# Changing a two-helix minibinder against a tRNA_anti-like protein

The target is a tRNA_anti-like protein from a Myxococcales bacterium, possibly one domain of the full protein. The binder is a minibinder of 64 residues, and two of its helices face the target.

Target sequence: MKSWTGMVALLVLALLACKQKPAVKKAPEMKVSAQTLRADYEANEAAADQKYKGKVLEVSGAITAIESDFSDNPVIRLYTGDLMGASARGLSKAEAAKLAKDQRIIIICTGDGELVGSPQLRDCRMP

Starting binder sequence: SRARIEKIERLTRQLKMYKLRLEVFQEKLRTNPGRAAHYQRKIKAVKAIIAQYEQEIAQEKAAL

Here is the predicted structure of the unmutated complex.
Amino acid sequence: MKSWTGMVALLVLALLACKQKPAVKKAPEMKVSAQTLRADYEANEAAADQKYKGKVLEVSGAITAIESDFSDNPVIRLYTGDLMGASARGLSKAEAAKLAKDQRIIIICTGDGELVGSPQLRDCRMP
Amino acid sequence: SRARIEKIERLTRQLKMYKLRLEVFQEKLRTNPGRAAHYQRKIKAVKAIIAQYEQEIAQEKAAL
């Protein structure tokens, strides 16, 4: 009698858990360095957009700066061999606070095109 | 406030970086006439960013 009641309660909990849709974090489709991103955008913007824009990327690079945008959200700058570097957005303030200039990182981002010589990355998360 | 002054200083450094980028594109336009339309688009885009930074800095200064 008690084990029978326990089995029904467990089944109900399992059904409730299955109805909850977790946020799906898409696995990276490719690996790329921030320097390669810039080189590809510099060579051919249309081709680079086709290759990277909207794609989930595993991006490697050295941090050159930890900045903020106009809304006070963290922006991580990654070395590209150019003055501005690549711009990575989407980390929380708590996540960005664990990072430092000159640290070499791997970050998972969605490609977001190019802005005046700077590759743009959105929806970034730490692996 | 200290936080506002620090934001103004950060925005000013970022503005200087975009002004340097403008100079790079202007030089590339002069030295790459076969890509004039490309560099003219980059110049227009970076000038719009510069104007946005100048406006934001002015707003932060006015709030001191």

Every structure and every outcome below is computed, and nothing here has been measured in a laboratory.

The target's site mixes greasy and acidic parts. Phe70, in a loop, offers an aromatic surface, and Leu83, Met84, Leu115 and Val116 form a second apolar area. Around them lie the acidic residues Glu42, Glu45, Glu67, Asp69, Asp72, Asp82 and Glu114.

In the starting model, the binder's Leu11, Gln52, Tyr53 and Glu56 gather around the target's Phe70. Met17, Tyr18 and Leu20 on helix 1 cover Leu83 and Met84, while Phe25, Val46 and Ile49 reach Val116. Charged and polar side chains frame this core: Arg10 pairs with Asp72, Arg21 with Asp82, and Lys42 with both Glu45 and Glu114, while Gln14 hydrogen-bonds to Glu67. Each design below changes the best binder so far, called the reference.

1. The first design makes one change on helix 1, Arg21 to Gln. It is computed to be strongly favorable and becomes the reference. Arg21 forms a salt bridge with the target's Asp82 and lies against Met84. Gln21 gives up the salt bridge, keeps the Met84 contact and gains a hydrogen bond to the backbone of Val116. Gln14 loses its hydrogen bond to the Glu67 side chain in the same model. A plausible reading is that a neutral, polar side chain suits this mixed spot better than a full charge.

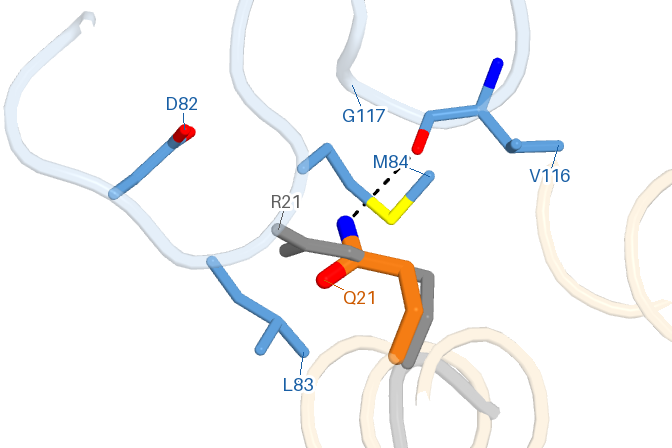
Close-up of the binder's Arg21 to Gln change, with the old side chain in gray, the new one in orange, and the target's Asp82, Leu83, Met84, Val116 and Gly117 in blue. Here and below, any dashes link polar atoms that lie close in one sampled model; the text goes by what most predictions agree on, which may be fewer bonds.

2. This design makes two changes on helix 1, Lys7 to Ile and Phe25 to His. Predicted affinity falls, so the reference stays as it was. Lys7 only lightly meets the target's Phe70 and Asp72 here, and Ile7 has no steady contact at all. Phe25 rests against Val116, whereas His25 hydrogen-bonds to that residue's backbone. Arg10 also gains a hydrogen bond to the backbone of Ser68. The loss may reflect a missing positive charge near Asp72, a smaller and more polar ring at Val116, or both; the pair cannot be separated.

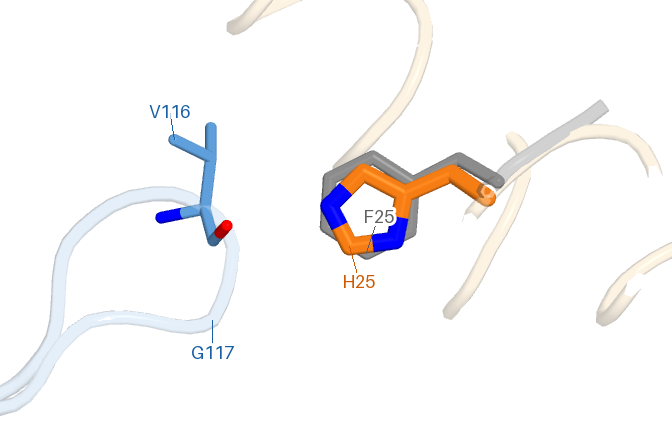
Close-up of the binder's Phe25 to His change, with the target's Val116 and Gly117.

3. Three changes come together: Leu11 to Lys on helix 1, and Arg41 to Ile and Ala45 to Pro on helix 2. The combination is predicted to be very harmful and is not carried forward. Leu11 sits against the target's Phe70, while Lys11 has only a marginal contact there. Residue 41 has no steady target contact before or after, and residue 45 stays at the margin of Val116. Lys28 also loses its salt bridge with Glu42. Either a charge beside Phe70 or the poor fit of proline within a helix could contribute.

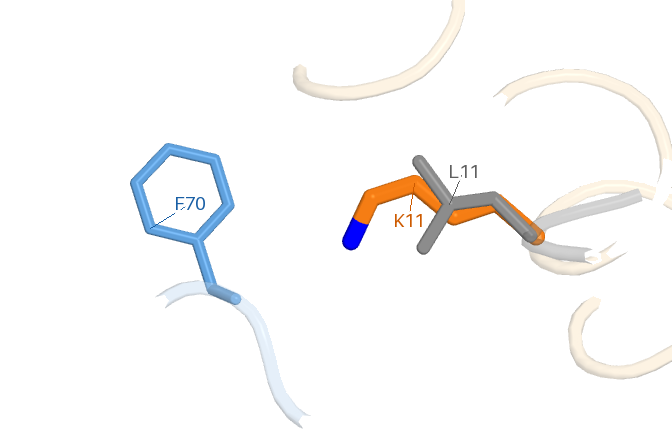
Close-up of the binder's Leu11 to Lys change, with the target's Phe70.

4. Here Gln21 becomes Trp, alone. The design is far inferior by the score, and Gln21 is retained. In the reference, Gln21 lies against the target's Met84 and hydrogen-bonds to the backbone of Val116. The model does not settle on a reliable position for Trp21, so its contacts cannot be read. The large ring system may simply be too bulky for a place that a slimmer polar side chain fills well.

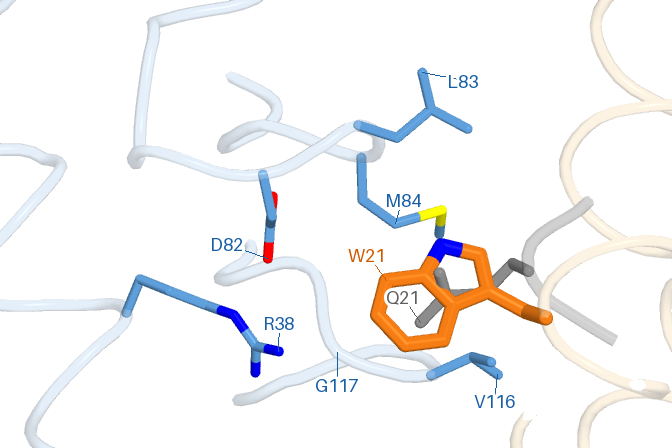
Close-up of the binder's Gln21 to Trp change, with the target's Arg38, Asp82, Leu83, Met84, Val116 and Gly117.

5. Two neighbors on helix 2 change, Arg41 to Lys and Lys42 to Tyr. Predicted affinity drops sharply, and the reference is unchanged. Lys42 bridges the target's Glu45 and Glu114. Tyr42 instead hydrogen-bonds to Glu114 and lies against Glu114, Val116 and Gly117, while Lys41 picks up a salt bridge with Glu45. Elsewhere, Tyr18 loses Val116, Gln21 loses its hydrogen bond to the Val116 backbone, and Lys28 loses Glu42. One inference is that a neutral ring cannot replace a positive charge between two acidic residues, though the change at 41 is not isolated.

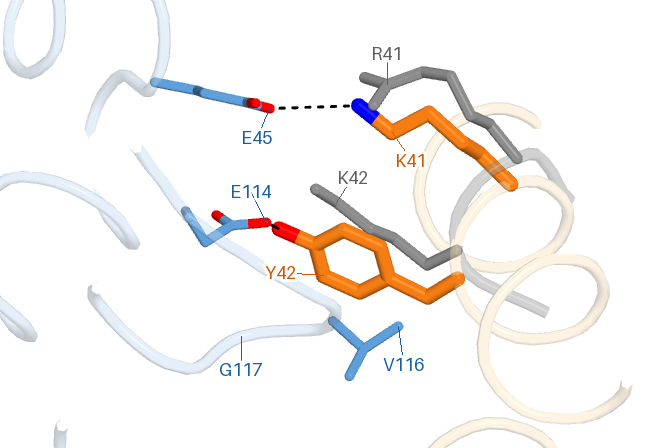
Close-up of the binder's Lys42 to Tyr and Arg41 to Lys changes, with the target's Glu45, Glu114, Val116 and Gly117.

6. This design pairs Leu20 to Gln on helix 1 with Glu60 to Gln on helix 2. It is predicted to be helpful, and both changes pass into the reference. Leu20 sits at the edge of the interface with only a slight contact to the target's Leu83, and Gln20 has the same slight contact. Residue 60 has no steady target contact in either form. The contacts therefore do not explain the gain, nor do they show which change matters.

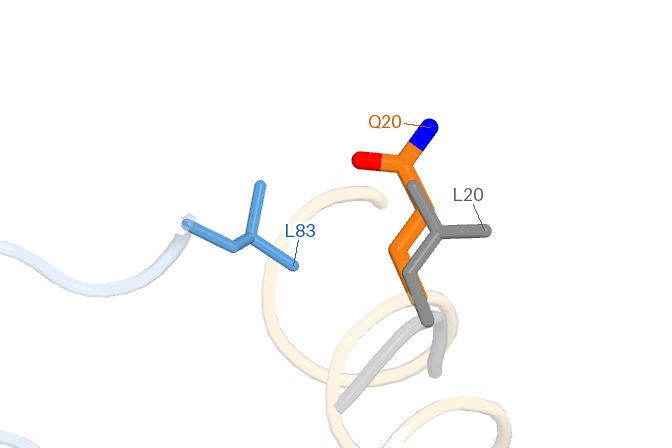
Close-up of the binder's Leu20 to Gln change, with the target's Leu83.

7. Two helix 1 residues gain aromatic rings, Gln14 to Tyr and Gln20 to Trp. The result is computed to be strongly unfavorable, and both glutamines stay. Gln14 touches the target's Glu67 and hydrogen-bonds to its side chain and to the backbone of Ser68; Tyr14 keeps the Glu67 contacts but loses Ser68. Trp20 lies more fully against Leu83 than Gln20 does. Meanwhile Lys7 loses both the Phe70 backbone and Asp72, Glu56 leaves Phe70, and Lys28 comes near the like-charged Arg38. The larger side chains may disturb the surrounding fit, so the added contact at Leu83 does not pay.

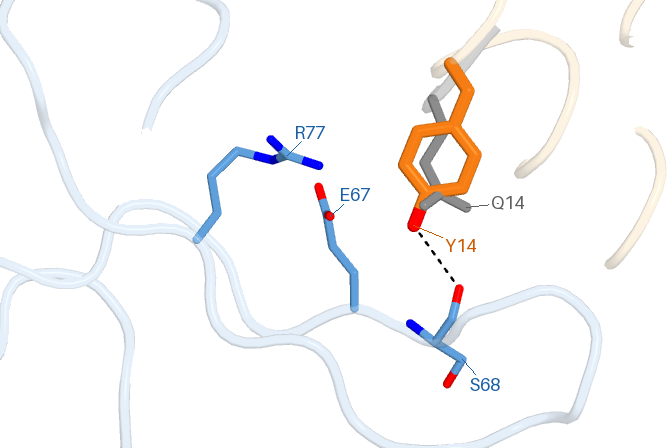
Close-up of the binder's Gln14 to Tyr change, with the target's Glu67, Ser68 and Arg77.

8. A single change on helix 2 turns Tyr53 into Phe. It is predicted to be harmless, with a score about level with the reference, which keeps Tyr53. Both rings rest against the target's Phe70, and Gln52 joins them there in the new model. Against that, Arg10 loses its salt bridge with Asp72 and Gln14 its hydrogen bond to the Ser68 backbone. The two residues differ only by a hydroxyl group, which suggests that the ring matters more here than the polar tip.

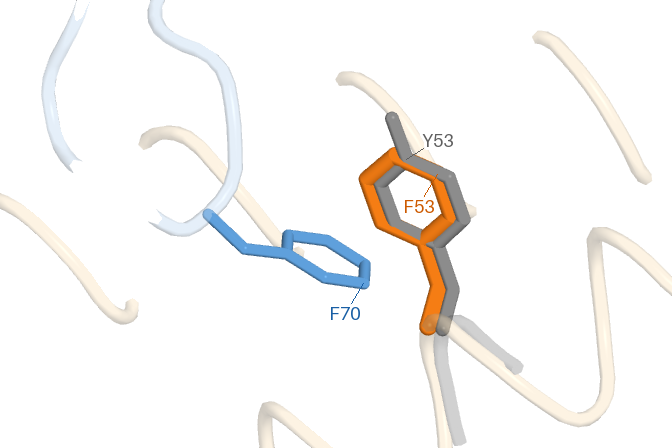
Close-up of the binder's Tyr53 to Phe change, with the target's Phe70.

9. Three changes are combined: Gln21 to Glu, Ala45 to Gly and Glu56 to Asp. The set is far inferior by the score, and none is kept. Glu21 still lies against the target's Met84 but loses the hydrogen bond to the Val116 backbone. Gly45 touches Val116 as slightly as Ala45 does, and the shorter Asp56 has less contact with Phe70 than Glu56. Lys7 loses Asp72 and Tyr18 loses Val116, while the target's Glu42 exchanges Lys28 for Arg35 and Tyr39. The lost Val116 bond may contribute, but the three changes cannot be ranked.

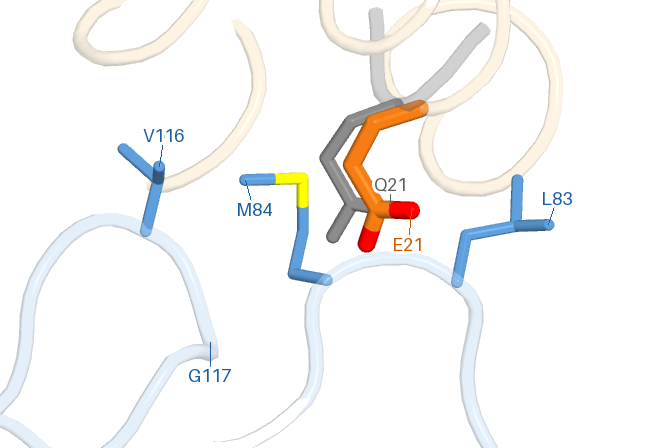
Close-up of the binder's Gln21 to Glu change, with the target's Leu83, Met84, Val116 and Gly117.

10. This design returns residue 21 to Arg and adds Leu22 to His and Gln59 to Lys. It is predicted to be harmful, and the reference stands. Arg21 recovers the salt bridge with the target's Asp82 and lies against Met84 and Val116, but the hydrogen bond to the Val116 backbone is gone. Residues 22 and 59 have no steady target contact in either form. Met17 also loses Arg77, and Lys28 loses Glu42. The result agrees with the earlier preference for Gln21, although the other two changes may share in it.

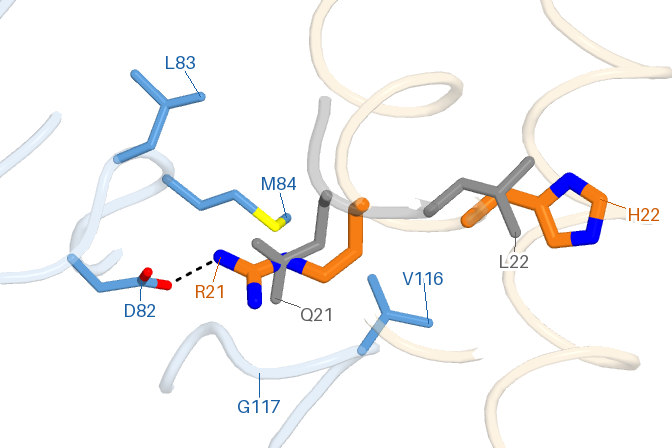
Close-up of the binder's Gln21 to Arg and Leu22 to His changes, with the target's Asp82, Leu83, Met84, Val116 and Gly117.

11. Three contact residues change at once: Arg10 to Gln, Lys42 to Arg and Tyr53 to Trp. Predicted affinity falls, and all three original residues remain. Gln10 trades the salt bridge with the target's Asp72 for contacts with Glu67 and Ser68, including a hydrogen bond to the Ser68 backbone. Arg42 pairs with Glu42 as well as Glu45 and Glu114, and Trp53 still covers Phe70. Lys28 loses Glu42, which Arg35 takes up, and Lys7 shifts its hydrogen bond from the Phe70 backbone to that of Asp69. The contacts do not explain the loss, since each new side chain finds partners.

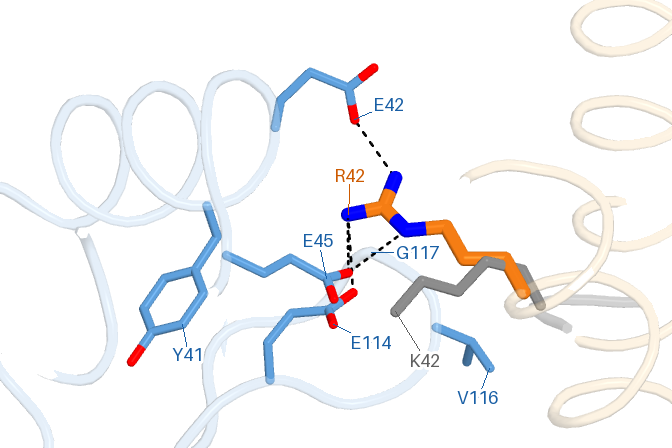
Close-up of the binder's Lys42 to Arg change, with the target's Tyr41, Glu42, Glu45, Glu114, Val116 and Gly117.

12. Gln26 on helix 1 becomes Glu. The change is predicted to be neutral, and the reference keeps Gln26. Neither side chain has a steady contact with the target, and no other contact shifts. An added negative charge probably matters little this far from the interface.

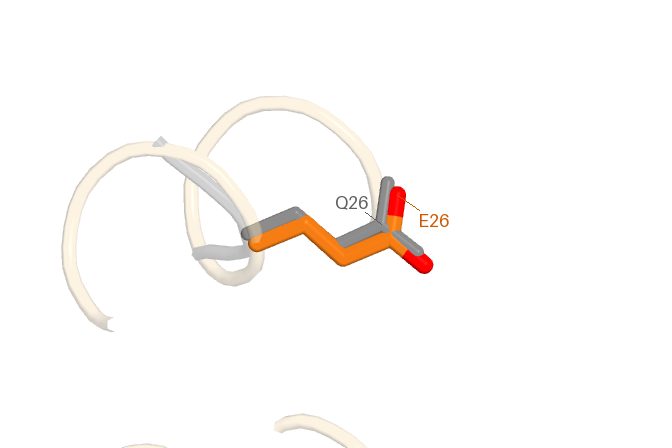
Close-up of the binder's Gln26 to Glu change, with no target residue close enough to be drawn.

13. Two helix 2 glutamines change, Gln52 to Glu and Gln59 to Lys. The score barely moves, so neither change is adopted. Residue 52 is at the margin of the target's Phe70 both before and after, and residue 59 has no steady target contact. With so little contact to alter, a small effect is unsurprising.

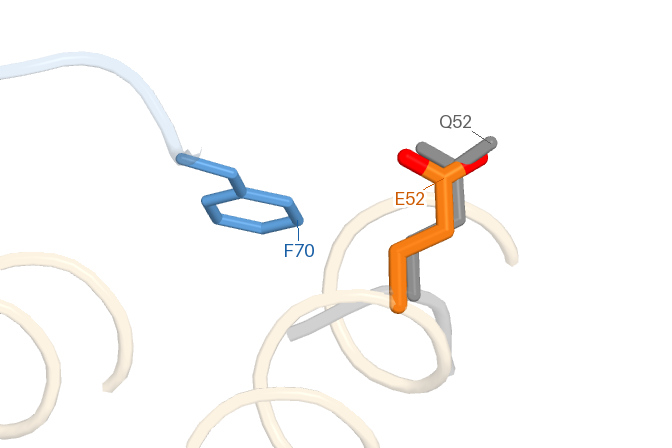
Close-up of the binder's Gln52 to Glu change, with the target's Phe70.

14. Three changes are made together: Glu6 to Arg and Arg10 to Gly on helix 1, and Tyr53 to Phe on helix 2. The design is superior by the score, and all three enter the reference. Residue 6 has no steady target contact in either form. Arg10 pairs with the target's Asp72, and Gly10 makes no steady contact. Phe53 stays against Phe70, where Gln52 now joins it. Since Tyr53 to Phe alone is about neutral, the gain seems to need at least one of the other changes. Lys7 still pairs with Asp72, which may make Arg10 dispensable.

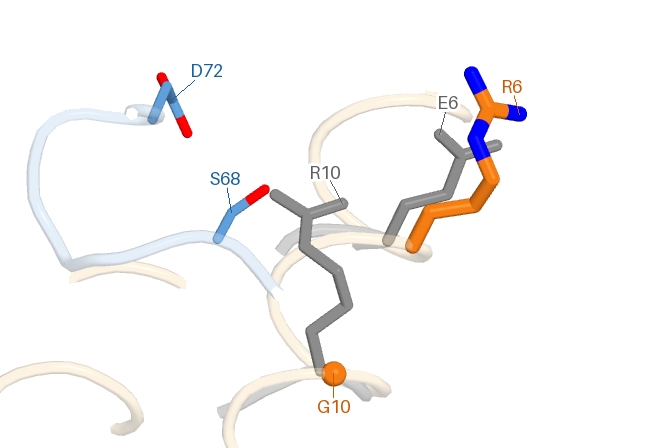
Close-up of the binder's Arg10 to Gly and Glu6 to Arg changes, with the target's Ser68 and Asp72.

15. Met17 becomes Ala on helix 1 and Glu56 becomes Asp on helix 2. Predicted affinity falls steeply, and the reference holds. Met17 spans the target's Arg77, Leu83 and Met84, whereas Ala17 has only slight contact with the two apolar residues and none with Arg77. Asp56 still lies against Phe70, as Glu56 does. The likeliest cause is the loss of apolar bulk at 17, though the pair is not separated.

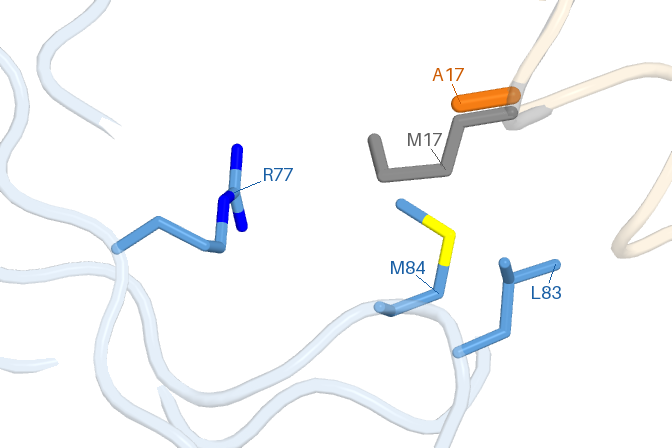
Close-up of the binder's Met17 to Ala change, with the target's Arg77, Leu83 and Met84.

16. Gln14 becomes Arg, alone. This is computed to be unfavorable, and Gln14 is kept. Gln14 lies against the target's Glu67 and hydrogen-bonds to the Ser68 backbone. Arg14 keeps both contacts and adds a salt bridge with Glu67, but it also comes near the target's Arg89, and Gln52 loses Phe70. Repulsion between the two positive charges may offset the new salt bridge.

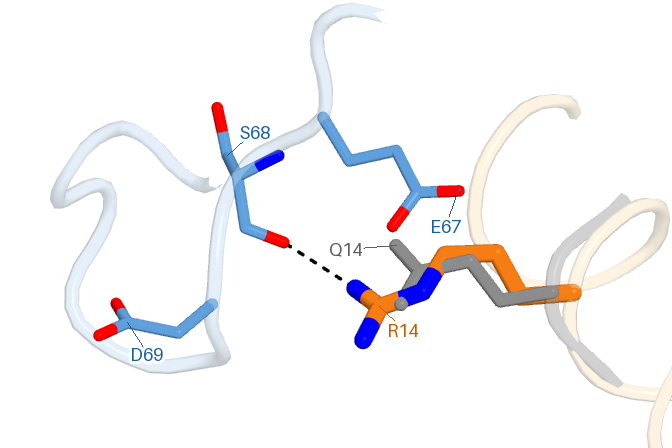
Close-up of the binder's Gln14 to Arg change, with the target's Glu67, Ser68 and Asp69.

17. This design changes Lys7 to Glu on helix 1 and His38 to Tyr on helix 2. It is inferior by the score, and neither change is adopted. Lys7 hydrogen-bonds to the backbone of the target's Phe70 and pairs with Asp72. Glu7 loses both and places a negative charge near Asp72. Tyr38 has slight contact with Tyr41, Glu45 and Glu114, where His38 only grazes Glu45. Gln52 also moves off Phe70. Repulsion at Asp72 is a reasonable explanation, with the change at 38 still untested alone.

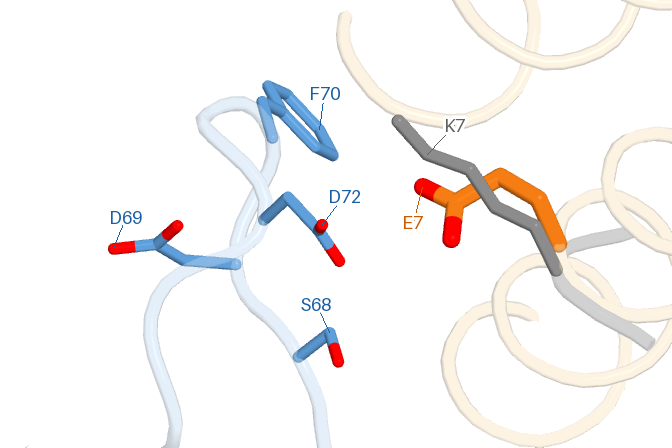
Close-up of the binder's Lys7 to Glu change, with the target's Ser68, Asp69, Phe70 and Asp72.

18. Lys16 becomes Glu on helix 1, and Phe53 returns to Tyr on helix 2. The pair is predicted to be harmless but brings no gain, so the reference keeps Lys16 and Phe53. Residue 16 has no steady target contact in either form. Both rings at 53 rest against the target's Phe70, which again suggests that the hydroxyl matters little.

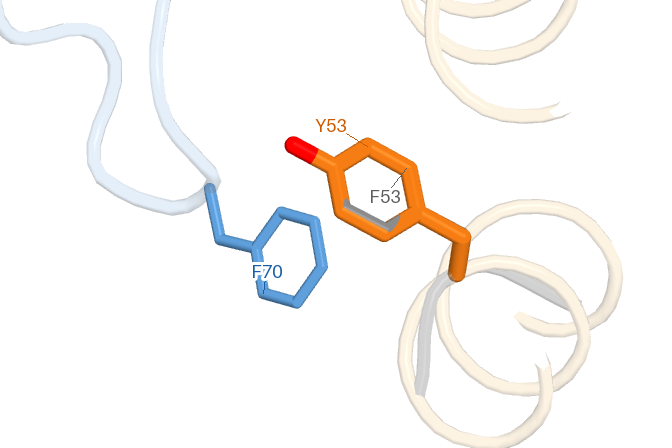
Close-up of the binder's Phe53 to Tyr change, with the target's Phe70.

19. Three changes are combined: Leu11 to Arg and Lys28 to Met on helix 1, and Ile49 to Leu on helix 2. The set is predicted to be severely harmful and is rejected. Leu11 rests against the target's Phe70. Arg11 does too, and it adds a salt bridge with Asp72 and hydrogen bonds to Ser68 and the Asp69 backbone. Met28 loses the salt bridge that Lys28 makes with Glu42, while Leu49 keeps the contacts of Ile49 with Leu115 and Val116. Lys7 loses the Phe70 backbone and Gln14 that of Ser68. The new polar contacts at 11 evidently do not compensate, but the three changes cannot be weighed separately.

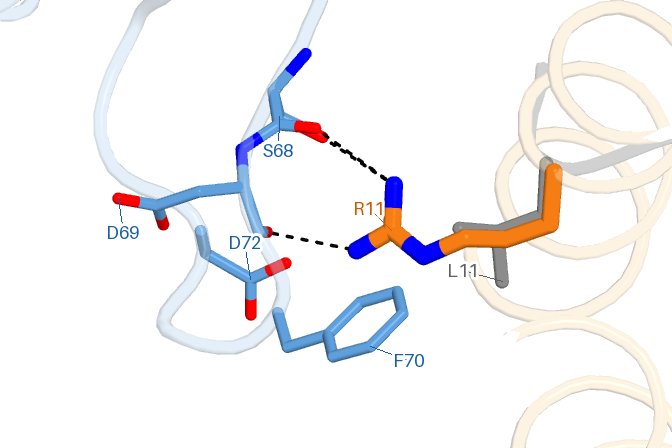
Close-up of the binder's Leu11 to Arg change, with the target's Ser68, Asp69, Phe70 and Asp72.

The best design overall is the reference set by design 14. It differs from the start by Glu6 to Arg, Arg10 to Gly, Leu20 to Gln, Arg21 to Gln, Tyr53 to Phe and Glu60 to Gln, and it is predicted to be far superior to the starting binder.

Best binder sequence: SRARIRKIEGLTRQLKMYKQQLEVFQEKLRTNPGRAAHYQRKIKAVKAIIAQFEQEIAQQKAAL

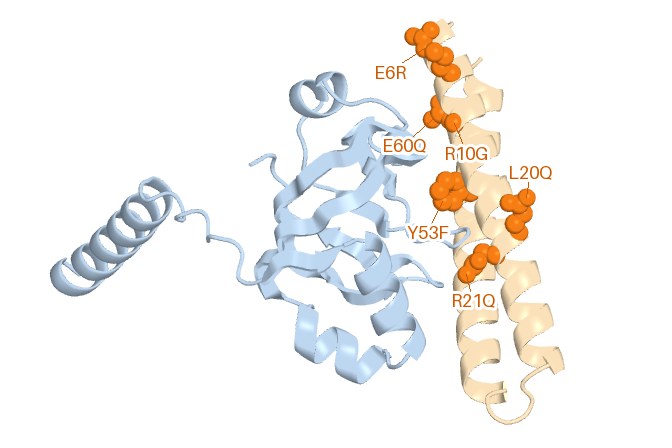
The whole final complex, with the target in pale blue, the binder in pale orange, and the side chains that differ from the start as orange spheres.

What this target wants from a binder, as far as the predictions favor anything, is an apolar core with selective polar contacts around it. Around the target's Phe70, they favor Leu at 11 and an aromatic ring at 53, where Phe and Tyr score alike. Both designs that put a positive charge at 11 fare much worse, though always with other changes. Near Leu83 and Met84, a long apolar side chain such as Met17 appears valuable. Phe25, Val46 and Ile49 cover the Val116 side; Val46 is never varied, and the other two are varied only in combinations.

The clearest polar preference is Gln21, which meets Met84 and the Val116 backbone. Arg and Trp are each worse in a direct comparison, and Glu fares badly within a group. Gln14 is also favored over Arg when tested alone. Positive charges look useful at 7, near Asp72, at 42, between Glu45 and Glu114, and at 28, near Glu42, but the evidence for each comes from combined changes.

The predictions advise against trading a fitting side chain for a bulkier or more highly charged one merely to add contacts. Trp20, Arg14 and Arg11 all gain contacts in designs that score worse. They also caution against assuming that every salt bridge is needed, since designs improve after losing those of Arg21 and, within a group, Arg10. Positions with little or no target contact, such as 26, 52 and 59, tolerate some changes, yet the gain that includes Gln20 and Gln60 shows that contacts alone do not explain every outcome.